The binder covers a largely helical, nonpolar surface of the Aste57867_7934 protein from Aphanomyces stellatus, where leucine, methionine and aromatic side chains lie alongside a few charged ones. The binder is a nanobody of 117 residues that meets this surface with its three CDR loops and part of its framework.

Target sequence: MTISKTPETSIAADVLATAFLHYPPFDFAFEGENEEAQARKLRILFRCCVQAARLFGGIVQTEDKNGALLWLPGPKASLGLCDELRSGMGMLPFQLGFRQTWRLSQDGIMQYILQHANVERMGYIWLVGVDAKCQGKGYCRILMEQAMDEMKSQGMTECWLSTDTETNVKRYERLGFDVVHMKLGQSSGHTAWIMRKLT

Starting nanobody sequence: EVQLVESGGGLVQPGGSLRLSCAASGGTSSSYIMGWFRQAPGKEREFVAAIAWFNGRTAYADSVKGRFTISADNSKNTAYLQMNSLKPEDTAVYYCAKFGFPSIDDWGQGTLVTVSS

Predicted starting complex, target first:
């Protein structure tokens, strides 16, 4: 299993959409919507995320296209208006729903990271998704290692992420990340773990 | 840091009208969508209305369509919510919000609207 030299953005978005279906923050945001609607909205969202990563950060994809990772450098972890328009994110609330967007945005994760990181020298692992048939085959590790190598080659000394399951916390701890903060979603009741690795 | 300040709340009889204002100040706006949520005691905040500044596109919750109108004055960096035909179930604290993704969520402090005889 190797990393693709030529990422395919539509396939990356589809893999991410499938991998994150019913993941806690999205399960909460799209509560009450049927599965087809949730899947459609996730594809819309992740096409925008992939575009933002293509323009401002990095996309890592396995050669077989079954795994994808999106990362952003610290200065681009909070997008401005122009960047939102270029990535298509500026109109997402109309496409996803305003209640759904509010639920996605209320946890304060990025605010914490930007307040505590050396933003000029950090990389943010934004989204990591692997096709279900490829789980347990080292896809996440290879994607993460490649992303961290790309960040290091660009002078980044800190790598940050957040995750919403205890299983993922253990996975990232084995990759050398430490939990630095926990946030309880006031409306959702779900916990997010903010994690960091120094390089 | 953007600061959002709501005003215009108060007590009004059923069938009455109020106009809410939300003035944004401080920092440069990174989002072009602004809108309103409301929260009644013991309930989750619910979406009311939103407007996209650059193209004027609007959205409304079903419960307020035809009764509420959102507008914007870009020269004053202010959004307005005209609330007509008010009902007791419209009673809530109304919050102005700036929408972004994956941006930090920005809220005002809220203004109370009470619809009661």
């Amino acid at each position: 299993m190797t990393i693709s030299k030529t990422p395919e953005t539509s396939i990356a978005a589809d893999v991410l959409a499938t991998a994150f279906l019913h993941y806690p923050p999205f399960d909460f945001a799209f509560e009450g919507e049927n599965e087809e609607a949730q899947a459609r909205k996730l594809r819309i969202l992740f096409r925008c995320c992939v575009q933002a990563a293509r323009l401002f950060g990095g996309i890592v994809q396995t050669e077989d296209k079954n795994g994808a990772l999106l990362w952003l450098p610290g200065p681009k972890a909070s997008l401005g208006l122009c960047d939102e328009l270029r990535s298509g994110m500026g109109m997402l609330p109309f496409q996803l729903g305003f209640r759904q967007t509010w639920r996605l945005s209320q946890d304060g994760i990025m605010q914490y990271i930007l307040q505590h990181a050396n933003v000029e020298r950090m990389g943010y692992i934004w989204l990591v998704g692997v096709d279900a048939k490829c789980q347990g085959k080292g896809y996440c590790r290879i994607l993460m290692e490649q992303a961290m190598d790309e960040m290091k080659s660009q002078g980044m000394t800190e790598c940050w992420l957040s995750t919403d399951t205890e299983t993922n916390v253990k996975r990232y701890e084995r990759l050398g990340f430490d939990v630095v903060h926990m946030k309880l979603g006031q409306s959702s009741g779900h916990t997010a773990w903010i994690m960091r690795k120094l390089t | 840091e953007v600061q959002l300040v709501e005003s215009g709340g108060g007590l009004v009889q059923p069938g009455g009208s109020l106009r809410l204002s939300c003035a944004a100040s401080g920092g440069t706006s990174s989002s072009y969508i602004m809108g309103w949520f409301r929260q009644a005691p013991g309930k989750e905040r619910e979406f009311v209305a939103a407007i996209a500044w650059f193209n004027g596109r609007t959205a409304y919750a079903d419960s307020v369509k035809g009764r509420f109108t959102i507008s914007a004055d870009n020269s004053k960096n202010t959004a307005y919510l005209q609330m007509n035909s008010l009902k007791p179930e419209d009673t809530a604290v109304y919050y102005c919000a700036k929408f972004g993704f994956p941006s930090i969520d920005d809220w005002g402090q809220g203004t109370l609207v009470t619809v009661s005889s």

All structures and binding outcomes here are computed predictions, and none has been measured experimentally. Residues are numbered sequentially along each chain, not by an antibody scheme. Each variant is made from the baseline, the best design so far, and compared with it.

## Variant 1: position 33

The first substitution is isoleucine 33 to tryptophan, in CDR1, where the isoleucine rests against target Pro93, Phe94 and Phe98. When it is modeled, the complex is greatly destabilized. No reliable pose emerges, so new contacts cannot be assigned, but the indole is probably too large for the space. Ile33 stays.

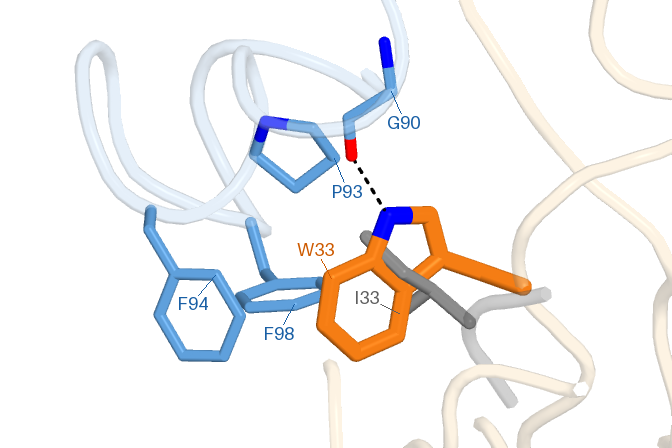
Isoleucine 33 to tryptophan, with the old side chain in gray, the new one in orange, and target Pro93, Phe94 and Phe98 in blue. Only one of the repeated predictions is pictured each time, with dashes for its possible hydrogen bonds; only those that persist from model to model count as bonds in the text.

## Variant 2: position 59

Alanine 59 to isoleucine enlarges a CDR2 residue that touches target Phe94 and Phe98. This variant's predicted binding falls far short of the baseline's. The binder cannot be placed with confidence, plausibly because a branched side chain crowds the aromatic rings where a methyl group fits. Ala59 is retained.

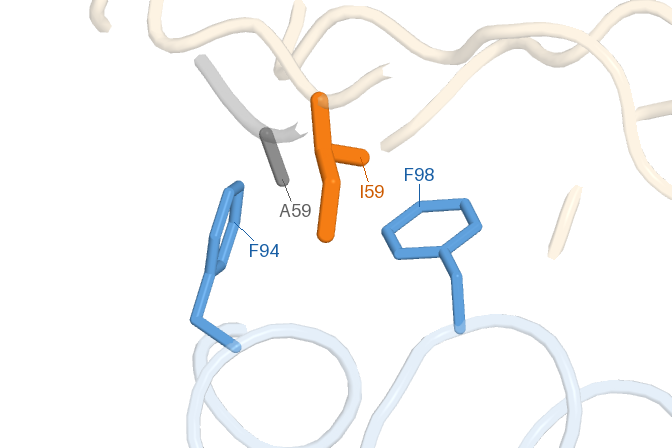
Alanine 59 to isoleucine, beside target Phe94 and Phe98.

## Variant 3: position 57

Arginine 57 to leucine removes a charge from CDR2, where the arginine lies against target Met91 and Phe94. The binder bearing leucine is predicted to engage the target about as tightly as the baseline does.

Leu57 keeps the contact with Phe94 but not Met91. Elsewhere, binder Phe101 gains target Leu92 and Thr101, while binder Phe54 loses target Leu85. The charge at position 57 appears dispensable, though the substitution is not adopted.

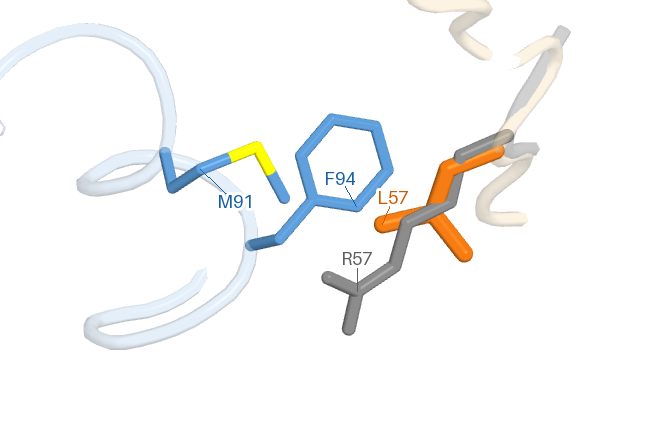
Arginine 57 to leucine, with target Met91 and Phe94.

## Variant 4: position 103

Serine 103 to arginine lengthens a CDR3 residue that has no consistent target contact. For this variant, the modeled interface binds much as before. Arg103 only grazes target Ser105 and Gln111, and binder Phe101 gains target Leu92. The arginine probably remains too exposed to contribute, and Ser103 stays.

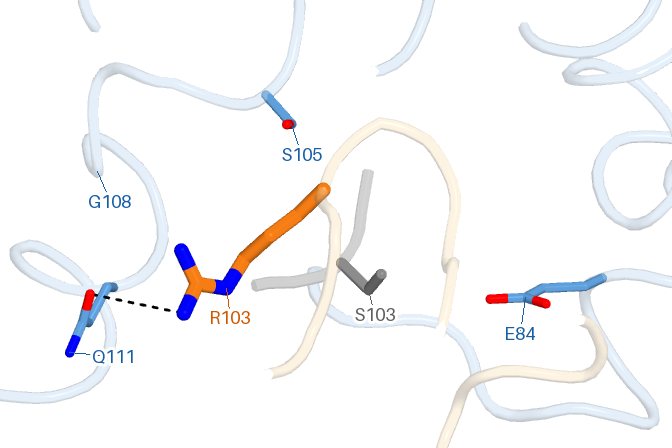
Serine 103 to arginine, with target Glu84, Ser105 and Gln111.

## Variant 5: position 100

Glycine 100 to arginine adds a side chain in CDR3, where the glycine just brushes target Glu84. Put simply, the substitution is predicted to make the binder hold the target more tightly.

Arg100 makes no persistent contact itself, but its neighbor Phe101 now reaches target Leu92, Leu96 and Thr101. The benefit may be indirect, since replacing a flexible glycine can restrict a loop to a useful shape. Arg100 is carried forward.

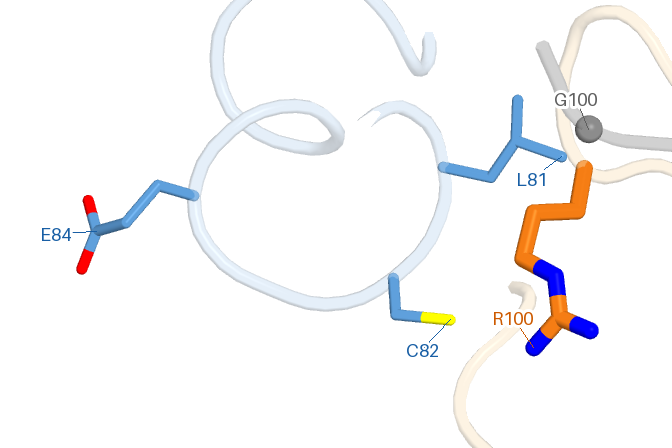
Glycine 100 to arginine, with target Leu81, Cys82 and Glu84.

## Variant 6: position 57

Arginine 57 to alanine shortens the CDR2 side chain lying along target Met91 and Phe94. With alanine in place, the target is predicted to be engaged less well than by the baseline.

Ala57 scarcely reaches either residue, although binder Arg100 gains a salt bridge to target Glu84. Since leucine is tolerated here, the position seems to need hydrocarbon bulk more than charge. Arg57 remains.

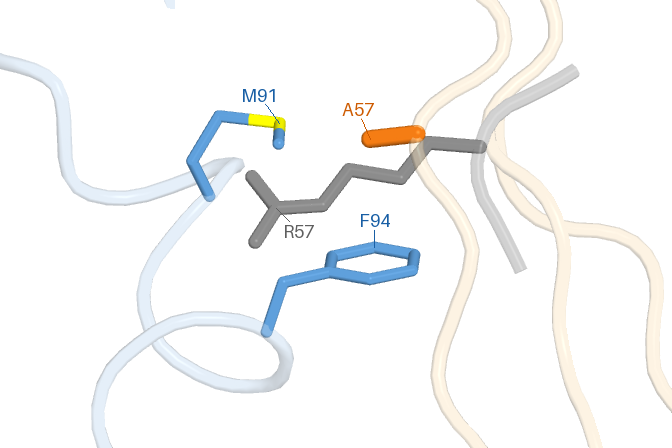
Arginine 57 to alanine, beside target Met91 and Phe94.

## Variant 7: position 33

Isoleucine 33 to tryptophan is now made on the baseline containing Arg100, with the CDR1 isoleucine still against target Pro93, Phe94 and Phe98. In the model, the complex is severely destabilized. Again there is no trustworthy pose, suggesting that the altered CDR3 does nothing to make room for an indole. Ile33 is kept.

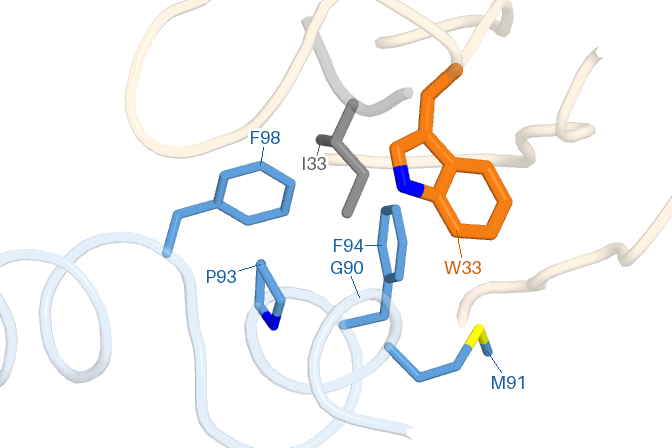
Isoleucine 33 to tryptophan, with target Met91, Pro93, Phe94 and Phe98.

## Variant 8: position 30

Serine 30 to aspartate puts a negative charge in CDR1, at a residue without lasting target contact in this baseline. The variant's predicted binding parallels the baseline's. Asp30 lightly touches target Gly80 and Leu81, and binder Arg100 forms a salt bridge with target Glu84. A charge at the rim can probably stay hydrated at little cost. The baseline is unchanged.

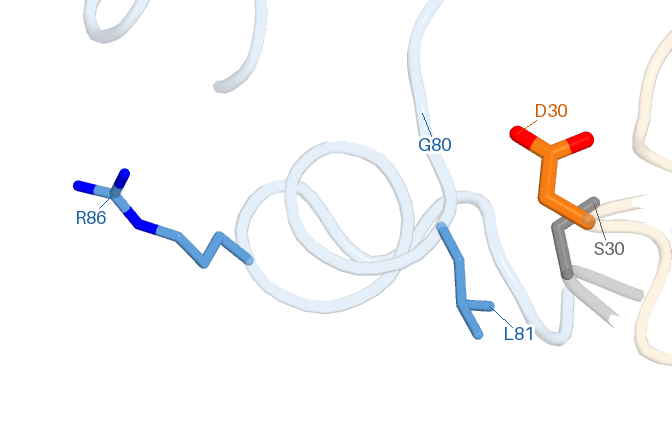
Serine 30 to aspartate, with target Gly80, Leu81 and Arg86.

## Variant 9: position 32

Tyrosine 32 to leucine replaces a CDR1 ring that contacts the target in the starting design but not consistently in this baseline. The binder bearing leucine is expected to engage the target about as tightly as the baseline does.

Leu32 settles against target Leu81, Leu85 and Gly90. Leucine suits that nonpolar patch, and the contacts do not explain the lack of benefit. Tyr32 stays.

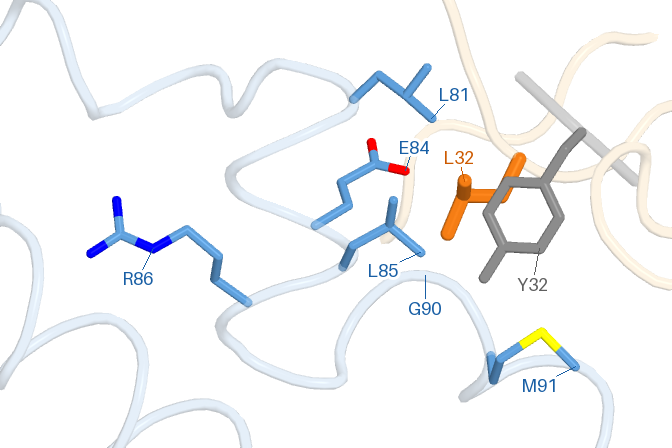
Tyrosine 32 to leucine, with target Leu81, Leu85 and Gly90.

## Variant 10: position 104

Isoleucine 104 to phenylalanine introduces a ring at a CDR3 position that leans on target Trp102. For this variant, the interface is predicted to bind better.

Phe104 lies instead against target Pro93, Phe98 and Thr101. Binder Phe54, Phe99 and Phe101 gain target Gly90, Leu92 and Cys49, respectively. Binder Ile33 and Phe99 give up target Phe98, and binder Phe101 loses target Leu96. The flat ring probably fills this nonpolar region more fully than isoleucine can. Phe104 joins Arg100 in the baseline.

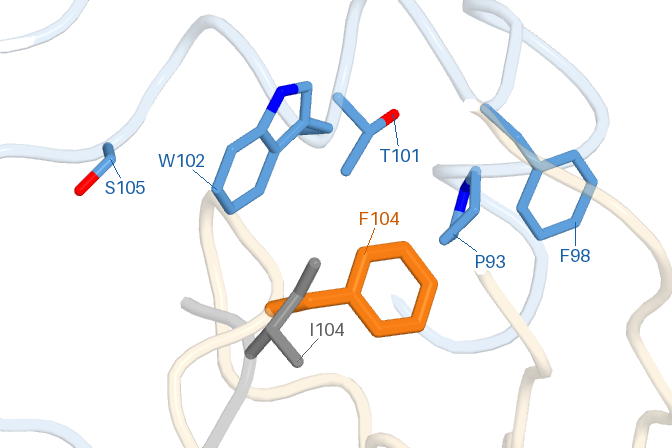
Isoleucine 104 to phenylalanine, with target Pro93, Phe98, Thr101 and Trp102.

## Variant 11: positions 30 and 102

Serine 30 to valine in CDR1 comes together with proline 102 to tryptophan in CDR3. The serine grazes target Leu81, and the proline skims target Thr101 and Leu104. In short, the pair is predicted to loosen the binder's hold.

Val30 has no stable contact, while the binder's new Trp102 reaches target Leu45. Among other shifts, binder Phe99 trades target Leu92 and Pro93 for Phe98. Losing the rigid proline may reshape CDR3, but the effects of the substitutions cannot be separated. Neither is kept.

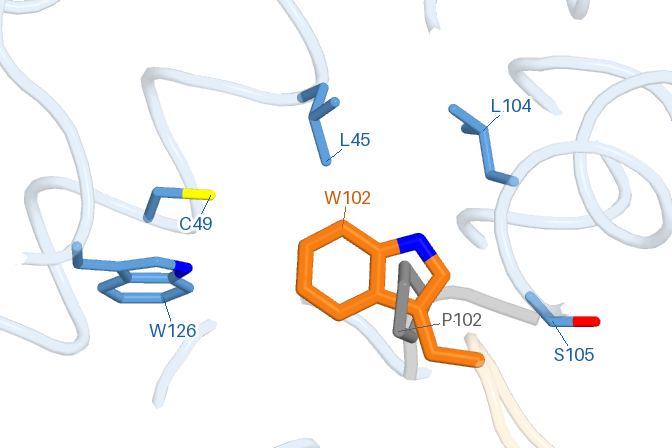
Proline 102 to tryptophan, with target Leu45, Cys49, Leu104 and Trp126.

## Variant 12: position 59

Alanine 59 to valine modestly enlarges the CDR2 residue facing target Phe94 and Phe98. With valine in place, modeled engagement of the target is worse than the baseline's.

Val59 touches the same rings, and binder Ile33 regains target Phe98, so lost contacts are not the explanation. Together with the isoleucine result, this suggests a tight space that resists branched side chains. Ala59 stays.

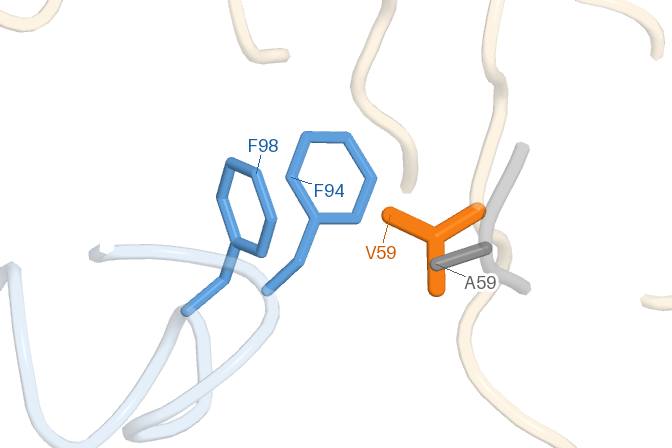
Alanine 59 to valine, beside target Phe94 and Phe98.

## Variant 13: position 102

Proline 102 to phenylalanine changes the CDR3 residue that lightly meets target Thr101 and Leu104. When it is modeled, the stability of the complex is essentially unaffected.

Phe102 contacts target Leu79, Glu84, Met89 and Trp126, with a backbone hydrogen bond to Glu84. CDR1 also gains contacts, but binder Phe99 loses target Leu92 and Pro93, and binder Phe54 loses target Gly90. The gains and losses plausibly cancel, and Pro102 remains.

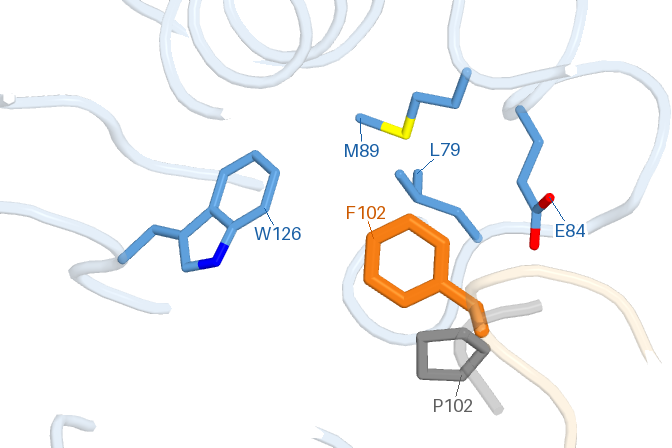
Proline 102 to phenylalanine, with the old binder laid onto the new pose beside target Leu79, Glu84, Met89 and Trp126.

## Variant 14: position 101

Phenylalanine 101 to histidine alters a CDR3 residue nestled among target Leu45, Cys49, Glu84, Met89, Leu92 and Trp126, with a backbone hydrogen bond to Glu84. In predicted binding, this variant greatly underperforms the baseline.

His101 keeps the hydrogen bond but rests only on Glu84 and Met89. The smaller, more polar ring probably suits this mostly hydrophobic pocket poorly. Phe101 is retained.

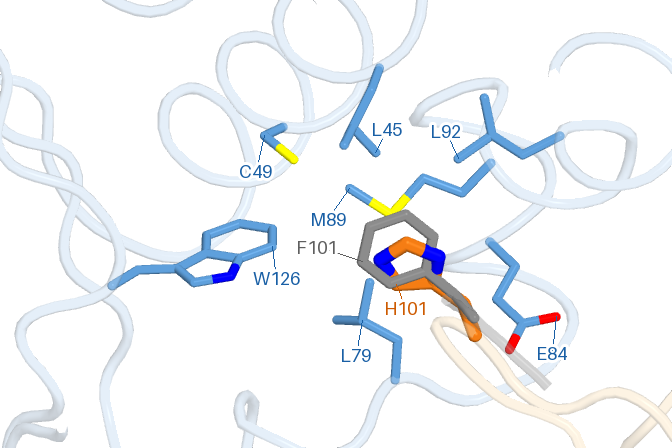
Phenylalanine 101 to histidine, with target Leu45, Cys49, Glu84, Met89, Leu92 and Trp126.

## Variant 15: position 99

Phenylalanine 99 to leucine removes a CDR3 ring that sits against target Leu92, Pro93 and Thr101. The binder bearing leucine is predicted to engage the target less tightly than the baseline does.

Leu99 touches target Phe98 instead. Amid other rearrangements, binder Phe101 loses target Cys49 and binder Arg57 loses target Met91. Leucine is nonpolar too, but apparently lacks the reach of the ring. Phe99 stays.

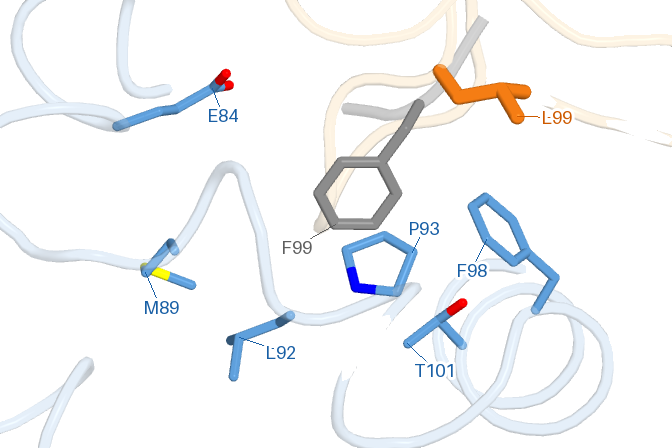
Phenylalanine 99 to leucine, with target Leu92, Pro93, Phe98 and Thr101.

## Variant 16: position 101

Phenylalanine 101 to arginine places a positive charge where the CDR3 ring meets target Glu84 and the pocket formed by Leu45, Cys49, Met89, Leu92 and Trp126. With arginine in place, computed engagement is far worse than the baseline's.

Arg101 lies along target Leu79, Glu84 and Met89 and keeps the backbone hydrogen bond, but forms no salt bridge. As with histidine, vacating the hydrophobic pocket is the likely cost. Phe101 is kept.

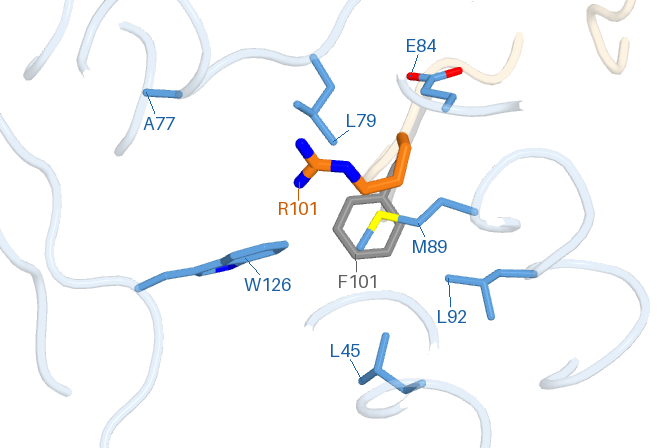
Phenylalanine 101 to arginine, with target Leu45, Leu79, Glu84, Met89, Leu92 and Trp126.

## Variant 17: positions 30 and 105

Serine 30 to aspartate in CDR1 is combined with aspartate 105 to arginine in CDR3. The old residues make only glancing contact, with target Leu81 and Ser105 respectively. Put simply, the pair is predicted to tighten binding.

Asp30 still only brushes Leu81, and Arg105 has no regular partner. Binder Arg100 gains contact with target Glu84, while binder Phe54 loses target Gly90 and Met91. These contacts do not clearly explain the improvement. Asp30 alone is neutral on an earlier baseline, but Arg105 is never isolated, so the credit stays with the pair. Both are carried forward.

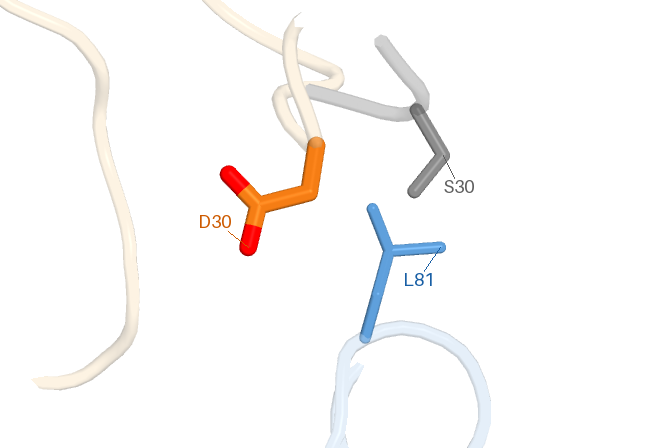
Serine 30 to aspartate, with the old binder laid onto the new pose beside target Leu81.

## The final design and the target's preferences

The best design overall is variant 17, which carries Asp30, Arg100, Phe104 and Arg105. It is predicted to bind far better than the starting nanobody, and its interface is modeled with confidence.

Final nanobody sequence: EVQLVESGGGLVQPGGSLRLSCAASGGTSDSYIMGWFRQAPGKEREFVAAIAWFNGRTAYADSVKGRFTISADNSKNTAYLQMNSLKPEDTAVYYCAKFRFPSFRDWGQGTLVTVSS

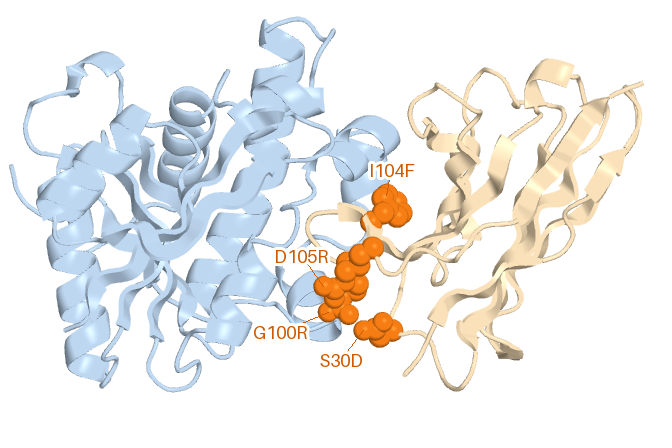
The whole final complex, with the target in pale blue, the binder in pale orange, and side chains that differ from the start as orange spheres.

The predictions favor an aromatic CDR3 on this target. Binder Phe101 occupies the pocket around target Leu45, Met89, Leu92 and Trp126, while binder Phe99 and Phe104 cover the patch around target Pro93 and Thr101. The framework residues Phe37, Arg45 and Trp107 surround target Trp102, although no variant tests them.

Near target Phe94 and Phe98, the predictions favor closely matched sizes in the binder: isoleucine at 33, alanine at 59, and a side chain with the reach of arginine or leucine at 57. Added charges fare better around the rim. Arginine is preferred to glycine at 100 and forms a salt bridge with target Glu84 in the final model, and Asp30 and Arg105 are favored together. Binder positions 32, 102 and 103 each tolerate a single substitution without predicted gain, so new contacts alone are a poor guide.

The substitutions to avoid, by these predictions, are tryptophan at 33, branched side chains at 59, shortening to alanine at 57, loss of the ring at 99, valine at 30 paired with tryptophan at 102, and polar or charged replacements for Phe101.